Fitting a helical minibinder to a thioredoxin-like domain

The surface covered by the binder lay on a thioredoxin-like domain-containing protein from Niabella drilacis, where a helix ran beside a loop. The helix offered proline, tyrosine and leucine side chains among more polar arginine, glutamine and threonine, while the loop supplied valine, threonine and glycine.

Target sequence: MSAQAGAQLRVIQPETADSLIRQHPKPALFFVTADWCPYCRLMEQTTLKDQELISCLNQYFYFIRADADEKRPIRFLGRHFSYQPTGVGTGEHAFIRFLFGKRKTAYPALILLSPRGATLFQLNTVTGPGNLLRLLQPFQKPETAHDQGKHSSTGPP

Starting binder, a minibinder of 64 residues: DDEDADATIEFVVAAFRDGQAGVVVDFLDQLDDDSPFDARLRRRLEAQLREQFPERFAAELAAR

A model of the two together, with the target as the first chain:
């Protein structure tokens, strides 16, 4: 474990988040990224290093890194997701499609899901920590907040 | 998309101002010259950084 107090963002797997949500409902923030994406790398090195944001995410949310090039099966919210070829040398993981719904995929993306899997917001561009903190503020309450300040919107931002 | 580019430019310029100059220069170096979007973004970012932070931007490039 890192020796720096509050310095390390806790990144968990989708299956771990699913288990934790059942026990302690909190919204889940998905950072959808790809290793080949310089914009994604920029966010990892800037926004996701901000100590106030890390403290907020570790305390009030589950944070999951979702790899656009993922090939392994994923289980989440009682469903199974697999990589789905769409042509020769092309494909898309069903989990990535699930996160975006009918919206166009873009990387990086930040997608906030309610504990029940409804999209609370989606950002499809490089986003600074101040803007992200402001967007997250209404959802920072513990497990009871999802009924009071949450919306069941599935539309794009 | 011009709205996406504008938002990215605002973010990157702010990151440069706020002490993350090395990360910003690495990002610029990683942009794809064969992508019209990336090429235009690089030109706009370099112009803004050179205009707003001429000494700091030159120093960061020289430190490499």
């Amino acid at each position: 474990m890192s020796a720096q107090a509050g310095a390390q963002l806790r990144v968990i797997q989708p299956e771990t988040a699913d288990s934790l949500i059942r026990q302690h409902p909190k919204p889940a923030l998905f950072f959808v990224t790809a290793d080949w994406c310089p914009y994604c790398r920029l966010m990892e090195q800037t926004t996701l290093k901000d100590q106030e944001l890390i403290s907020c995410l570790n305390q009030y949310f589950y944070f999951i890194r979702a790899d656009a090039d993922e090939k392994r099966p994923i289980r989440f919210l009682g469903r199974h997701f697999s990589y789905q070829p769409t042509g020769v040398g092309t494909g898309e993981h069903a989990f990535i499609r699930f996160l975006f719904g009918k919206r166009k995929t873009a990387y990086p993306a930040l997608i906030l899901l309610s504990p029940r899997g409804a999209t609370l917001f989606q950002l499809n561009t490089v986003t600074g920590p101040g803007n992200l903190l402001r967007l997250l503020q209404p959802f920072q309450k513990p497990e009871t907040a999802h009924d009071q300040g949450k919306h069941s919107s599935t539309g794009p931002p | 998309d011009d709205e996406d580019a504008d938002a990215t430019i605002e973010f990157v310029v702010a990151a440069f101002r706020d002490g993350q100059a090395g990360v910003v220069v690495d990002f610029l170096d990683q942009l794809d010259d064969d992508s019209p979007f990336d090429a235009r973004l690089r030109r706009r970012l370099e112009a803004q950084l050179r205009e707003q932070f001429p000494e700091r931007f030159a120093a960061e490039l020289a430190a490499r």

Every structure and every change in binding described here was computed, and none was measured. Swaps always refer to binder positions, and target residues are marked as such.

In the starting model, the binder's first helix placed T8 against target Y39 and F11 against target L42, V126, T127 and G128. Its second helix set Q20 on target T46, V23 on target Q45, and F27 across target P38, Y39 and L42. Binder Q30 touched target P38 and R41 and hydrogen-bonded to the arginine. Binder L31, in a loop, and D38 and L41, in the third helix, gathered around target Y39, with the aspartate adding a hydrogen bond. This design served as the first running best.

1. Swapping V to T at position 23, Q to Y at position 30 and D to F at position 38 decreased predicted affinity sharply. No reliable bound arrangement emerged, so new contacts could not be assigned. Aromatic rings had replaced the hydrogen-bond partners of target R41 and Y39, a plausible cause, although this trial could not separate the swaps.

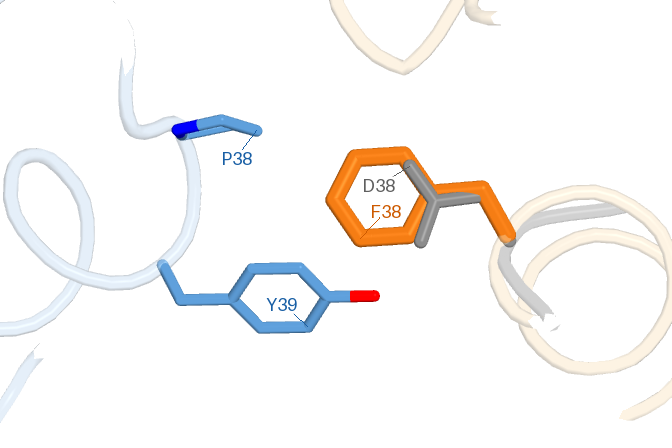
D to F at position 38 beside target P38 and Y39, with the variant laid onto the earlier pose, the old side chain gray, the new one orange and target residues blue. Here and below, any dashes link polar atoms that lie close in one sampled model; some don't hold up in repeat predictions, and the text doesn't count them.

2. Q to E at position 20, with L to V at position 31, was predicted to impair binding. Glutamate still rested on target T46, but the shorter valine left target Y39 and only grazed target P38. Thinner nonpolar cover for the tyrosine may have outweighed a new contact between binder T8 and target V126; the added charge could also have contributed.

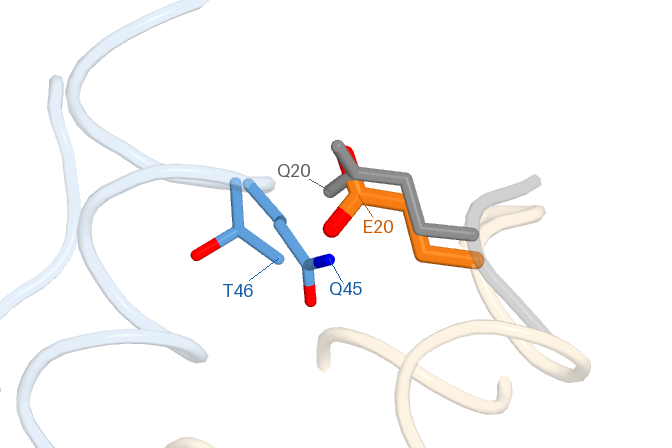
Q to E at position 20, with target Q45 and T46.

3. Q to A at position 20, D to Q at position 38 and L to I at position 41 together brought a large decrease in predicted affinity. Alanine scarcely reached target T46, and the other new side chains only brushed target Y39, ending the hydrogen bond from position 38. Binder Q30 also stopped packing against target R41. The interface appeared to have loosened all along the target helix.

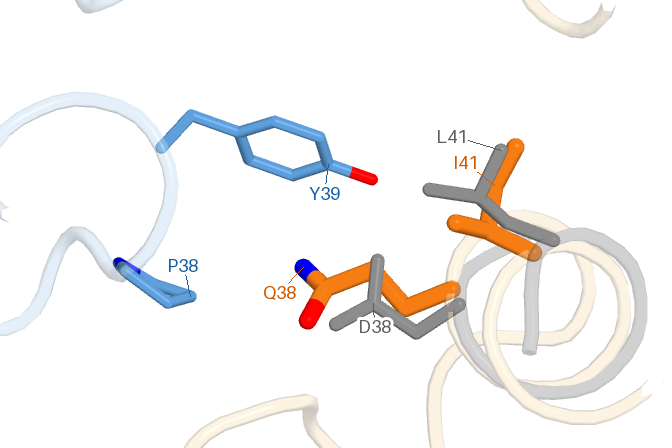
D to Q at position 38 and L to I at position 41, with target P38 and Y39.

4. L to F at position 41 left predicted affinity about the same. The ring lay against target Y39 as leucine had. Elsewhere, binder T8 gained target V126 and binder L31 gained target P38, while binder F11 lost target L42. A larger hydrophobic group thus seemed tolerated without benefit, and the swap was not kept.

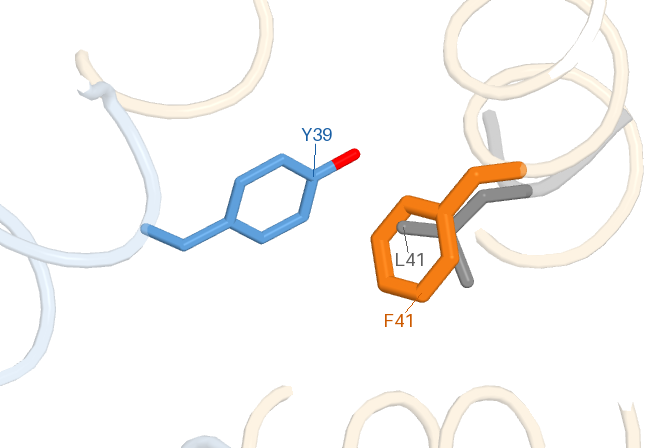
L to F at position 41, next to target Y39.

5. F to V at position 11, Q to H at position 20 and F to V at position 27 were predicted to impair binding severely. Histidine stayed on target T46, but position 11 lost target G128 and position 27 lost target L42. Other contacts shifted in both directions. Valine is hydrophobic, yet it probably lacked the reach with which each phenyl ring had spanned the surface.

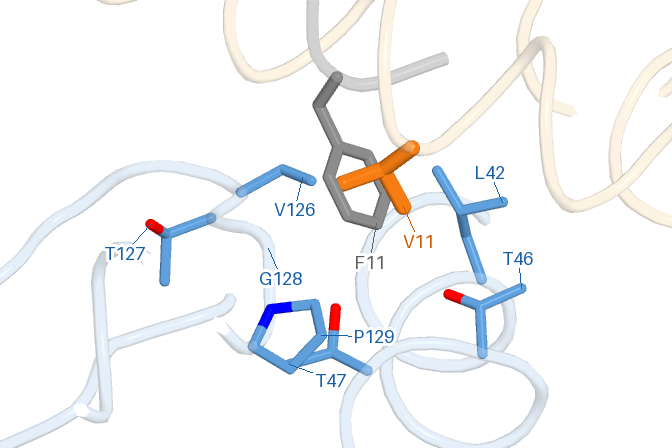
F to V at position 11, among target L42, T46, T47 and V126 to P129.

6. With F to Y at position 27, Q to W at position 30 and F to M at position 37, predicted affinity decreased. The binder settled in a different pose. Its Y27 hydrogen-bonded to target T46 and T47, its W30 lay on target Y39 and V126, and position 37 moved from the edge of target Y39 to target E52, P129, G130 and L133. These contacts apparently did not repay those given up, including the hydrogen bond to target R41.

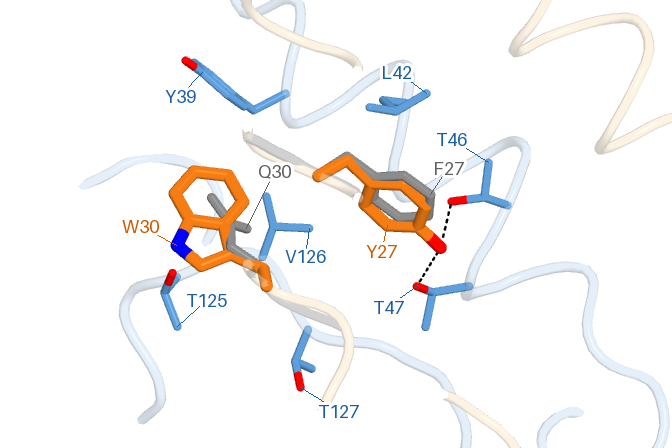
F to Y at position 27 and Q to W at position 30, with the old binder laid onto the new pose, near target Y39, L42, T46, T47 and V126.

7. E to P at position 3 made no appreciable difference to predicted affinity. Neither residue had a stable contact with the target. Proline is often tolerated at the start of a helix, where its missing amide hydrogen is not needed for helical hydrogen bonds. The starting design remained the running best.

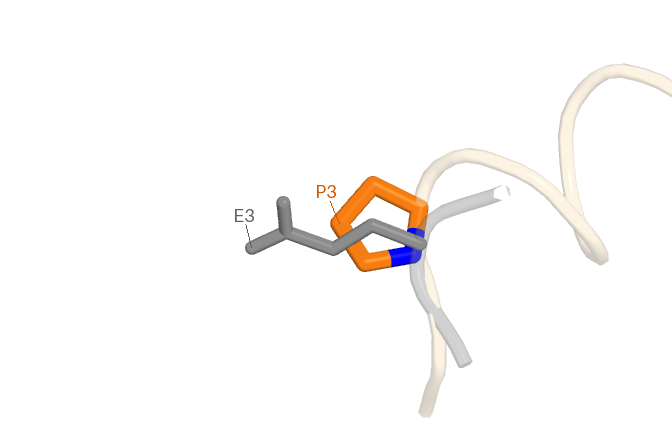
E to P at position 3, with no target residue near enough to be drawn.

8. F to L at position 37 and L to E at position 41 were predicted to impair binding. Position 37 lost its faint touch on target Y39. The glutamate formed a hydrogen bond to that tyrosine, but binder D38 lost both its hydrogen bond and its packing there, and binder Q30 no longer packed against target R41. One carboxylate seemed merely to have displaced another, at the cost of a hydrophobic contact.

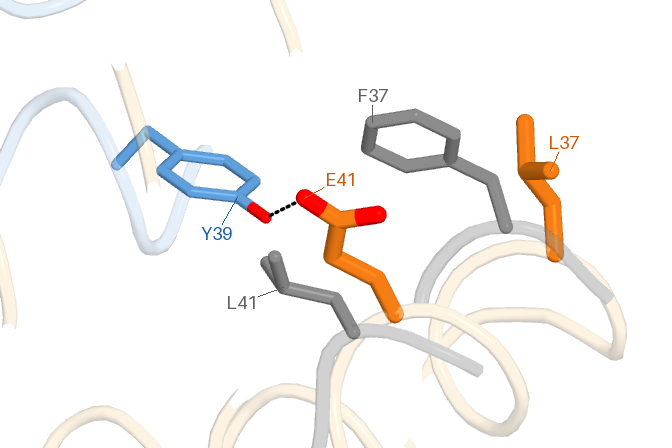
L to E at position 41 and F to L at position 37, with target Y39.

9. E to P at position 3, F to H at position 11 and L to V at position 41 increased predicted affinity, and all were carried into a new running best. Histidine retained contact with target L42, V126 and G128 and added hydrogen bonds to target T46 and T47. Valine stayed on target Y39, while proline had no steady partner. Binder T8 gained target V126 and binder V12 gained target L42, though binder Q20 drew back from target T46. Histidine was the likeliest contributor, since its ring can pack while its nitrogens pair with threonine hydroxyls, but it was not tested alone.

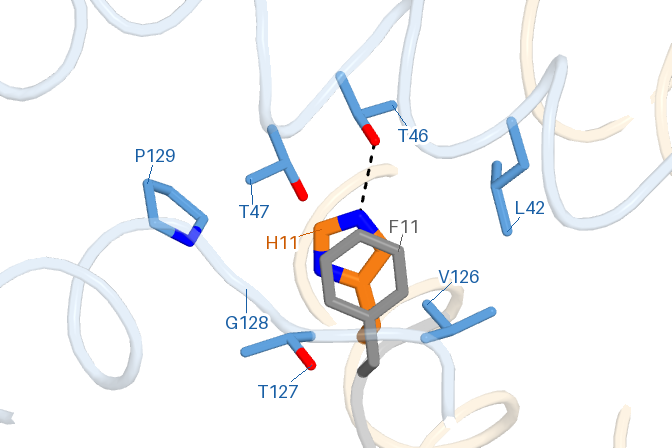
F to H at position 11, among target L42, T46, T47 and V126 to P129.

10. H to Y at position 11 decreased predicted affinity steeply. Tyrosine also hydrogen-bonded to target T46 and T47, even reaching the latter's backbone, but it lost target L42, and binder T8 lost target V126. The longer side chain may have satisfied the threonines at the expense of a close fit around them.

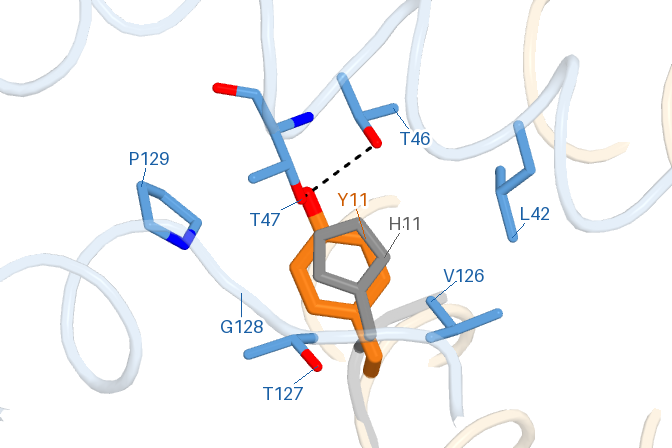
H to Y at position 11, with target L42, T46, T47 and V126 to P129.

11. H to W at position 11, Q to R at position 20 and Q to V at position 30 were predicted to impair binding greatly. The variant could not be placed on the target with confidence. Tryptophan may have been too bulky for the histidine's site, and valine's side chain could not hydrogen-bond to target R41. Binder Q20 had been only a peripheral neighbour of target Q45 and T46.

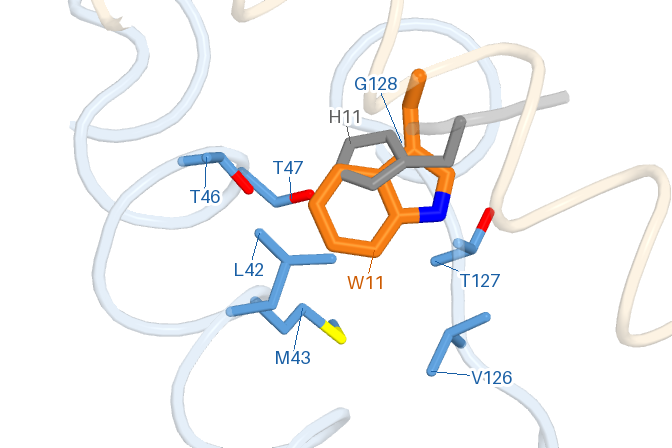
H to W at position 11, with target L42, M43, T46, T47 and V126 to G128.

12. D to P at position 4 was predicted to improve binding and joined the running best. Aspartate had grazed target N124 and T125, and proline grazed only the latter, so the contacts did not explain the gain. Stiffening the start of the first helix, or removing a charge beside the target loop, might have helped.

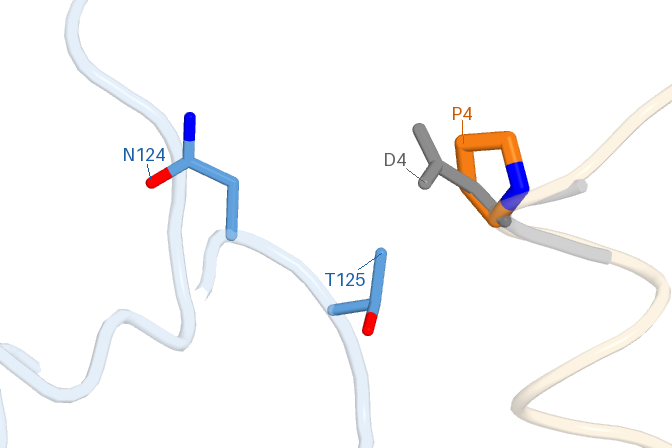
D to P at position 4, beside target N124 and T125.

13. After G to D at position 22, predicted affinity was essentially unchanged. This site in the second helix had no lasting target contact before or after, which probably made the charge easy to accommodate. Glycine was retained.

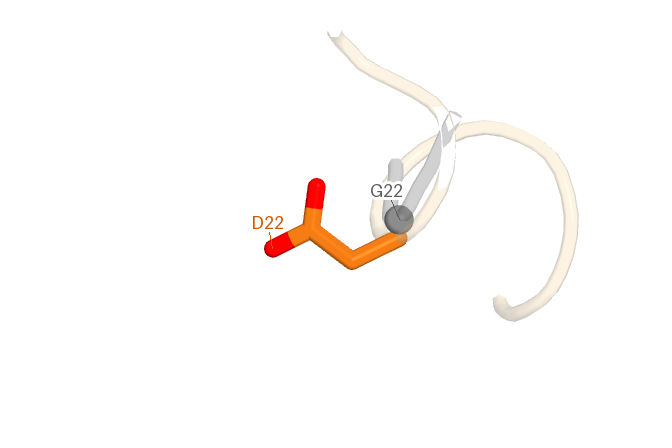
G to D at position 22, with no target residue close enough to appear.

14. A to I at position 7, F to L at position 27 and Q to K at position 30 caused a large decrease in predicted affinity. No trustworthy pose was obtained, leaving only the old contacts as a guide. Isoleucine may have crowded target T125 and V126, leucine offered less surface to target P38, Y39 and L42, and lysine would have put a positive charge beside target R41.

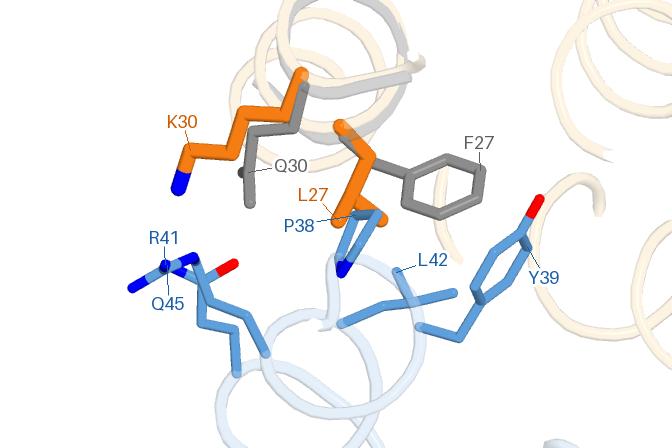
F to L at position 27 and Q to K at position 30, laid onto the earlier pose, with target P38, Y39, R41, L42 and Q45.

15. With V to A at position 12 and V to I at position 23, predicted affinity increased, and both swaps entered the running best. Alanine largely withdrew from target L42, whereas isoleucine kept target Q45 and extended to target T46. Binder Q20 regained its packing on that threonine and gave up a hydrogen bond to the backbone of target Q45. Isoleucine's extra carbon may have filled a gap, though relief of crowding by alanine was also possible.

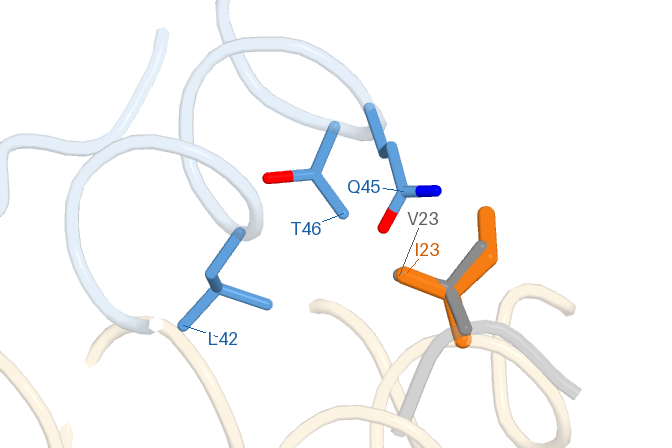
V to I at position 23, with target L42, Q45 and T46.

16. D to F at position 38, made alone, was predicted to impair binding severely. As in trial 1, which included this swap, the complex had no dependable geometry. Aspartate had both touched and hydrogen-bonded to target Y39, and a bulky ring without polar atoms presumably could not fill that role.

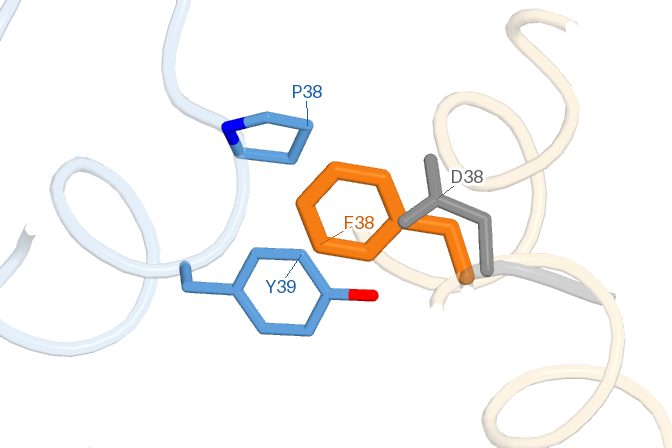
D to F at position 38, laid onto the earlier pose beside target P38 and Y39.

17. E to S at position 10, H to Y at position 11 and A to E at position 15 decreased predicted affinity greatly. Serine lost a marginal contact with target N131. Tyrosine again hydrogen-bonded to target T46 and T47 while leaving target L42. It and the new glutamate both leaned on target T46, which binder Q20 relinquished. Given trial 10, tyrosine could have accounted for much of the loss.

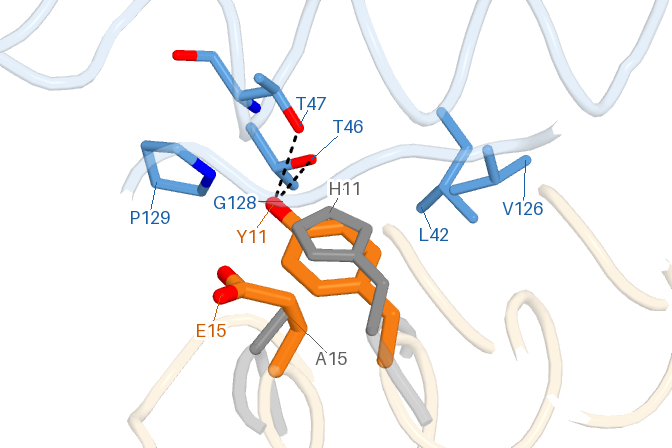
H to Y at position 11 and A to E at position 15, with target L42, T46, T47, V126, G128 and P129.

18. H to K at position 11 was predicted to impair binding strongly, and the binder's placement became uncertain. Lysine can donate hydrogen bonds, but a flexible, charged chain was probably a poor substitute for a compact ring against target L42 and V126.

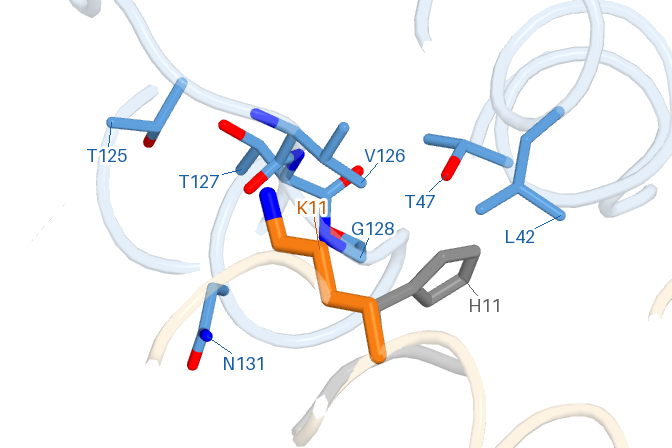
H to K at position 11, laid onto the earlier pose, with target L42, T47, T125 to G128 and N131.

The best design overall came from trial 15, and its predicted affinity was far above that of the start. It carried E to P at position 3, D to P at position 4, F to H at position 11, V to A at position 12, V to I at position 23 and L to V at position 41.

Final sequence: DDPPADATIEHAVAAFRDGQAGIVVDFLDQLDDDSPFDARVRRRLEAQLREQFPERFAAELAAR

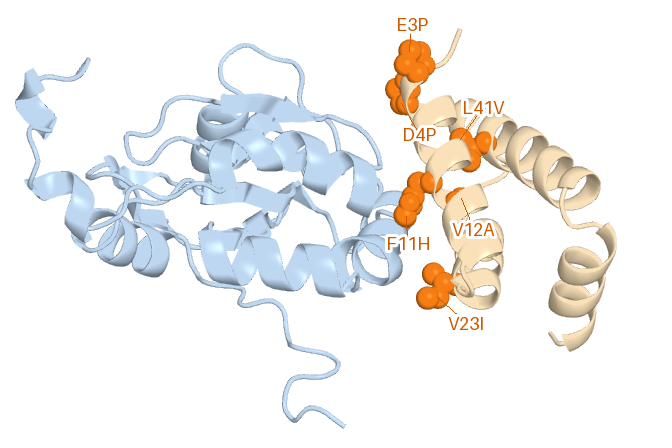
The whole final complex, with the target pale blue, the binder pale orange and side chains that differ from the start as orange spheres.

In this confidently modelled interface, the predictions favored a compact, polar ring at binder position 11, packed against target L42, V126 and G128 and hydrogen-bonded to target T46 and T47. Histidine met that description, whereas tyrosine and lysine each fared far worse. Nearby, the small binder residues P4 and A7 rested on target T125, and binder T8 bridged target Y39 and V126.

Along the target helix, the predictions favored isoleucine at binder position 23, a broad nonpolar ring at 27 and a neutral hydrogen-bonding glutamine at 30, although these positions were only varied alongside others. Target Y39 was best served by aspartate at binder position 38 amid the hydrophobic binder residues F27, L31, F37 and V41, with some latitude in size at position 41. The changes to avoid were replacing that aspartate with phenylalanine, putting a longer side chain in the histidine's place and, on the weaker evidence of combined swaps, shrinking positions 27 or 31 or placing a charge at 30 or 41.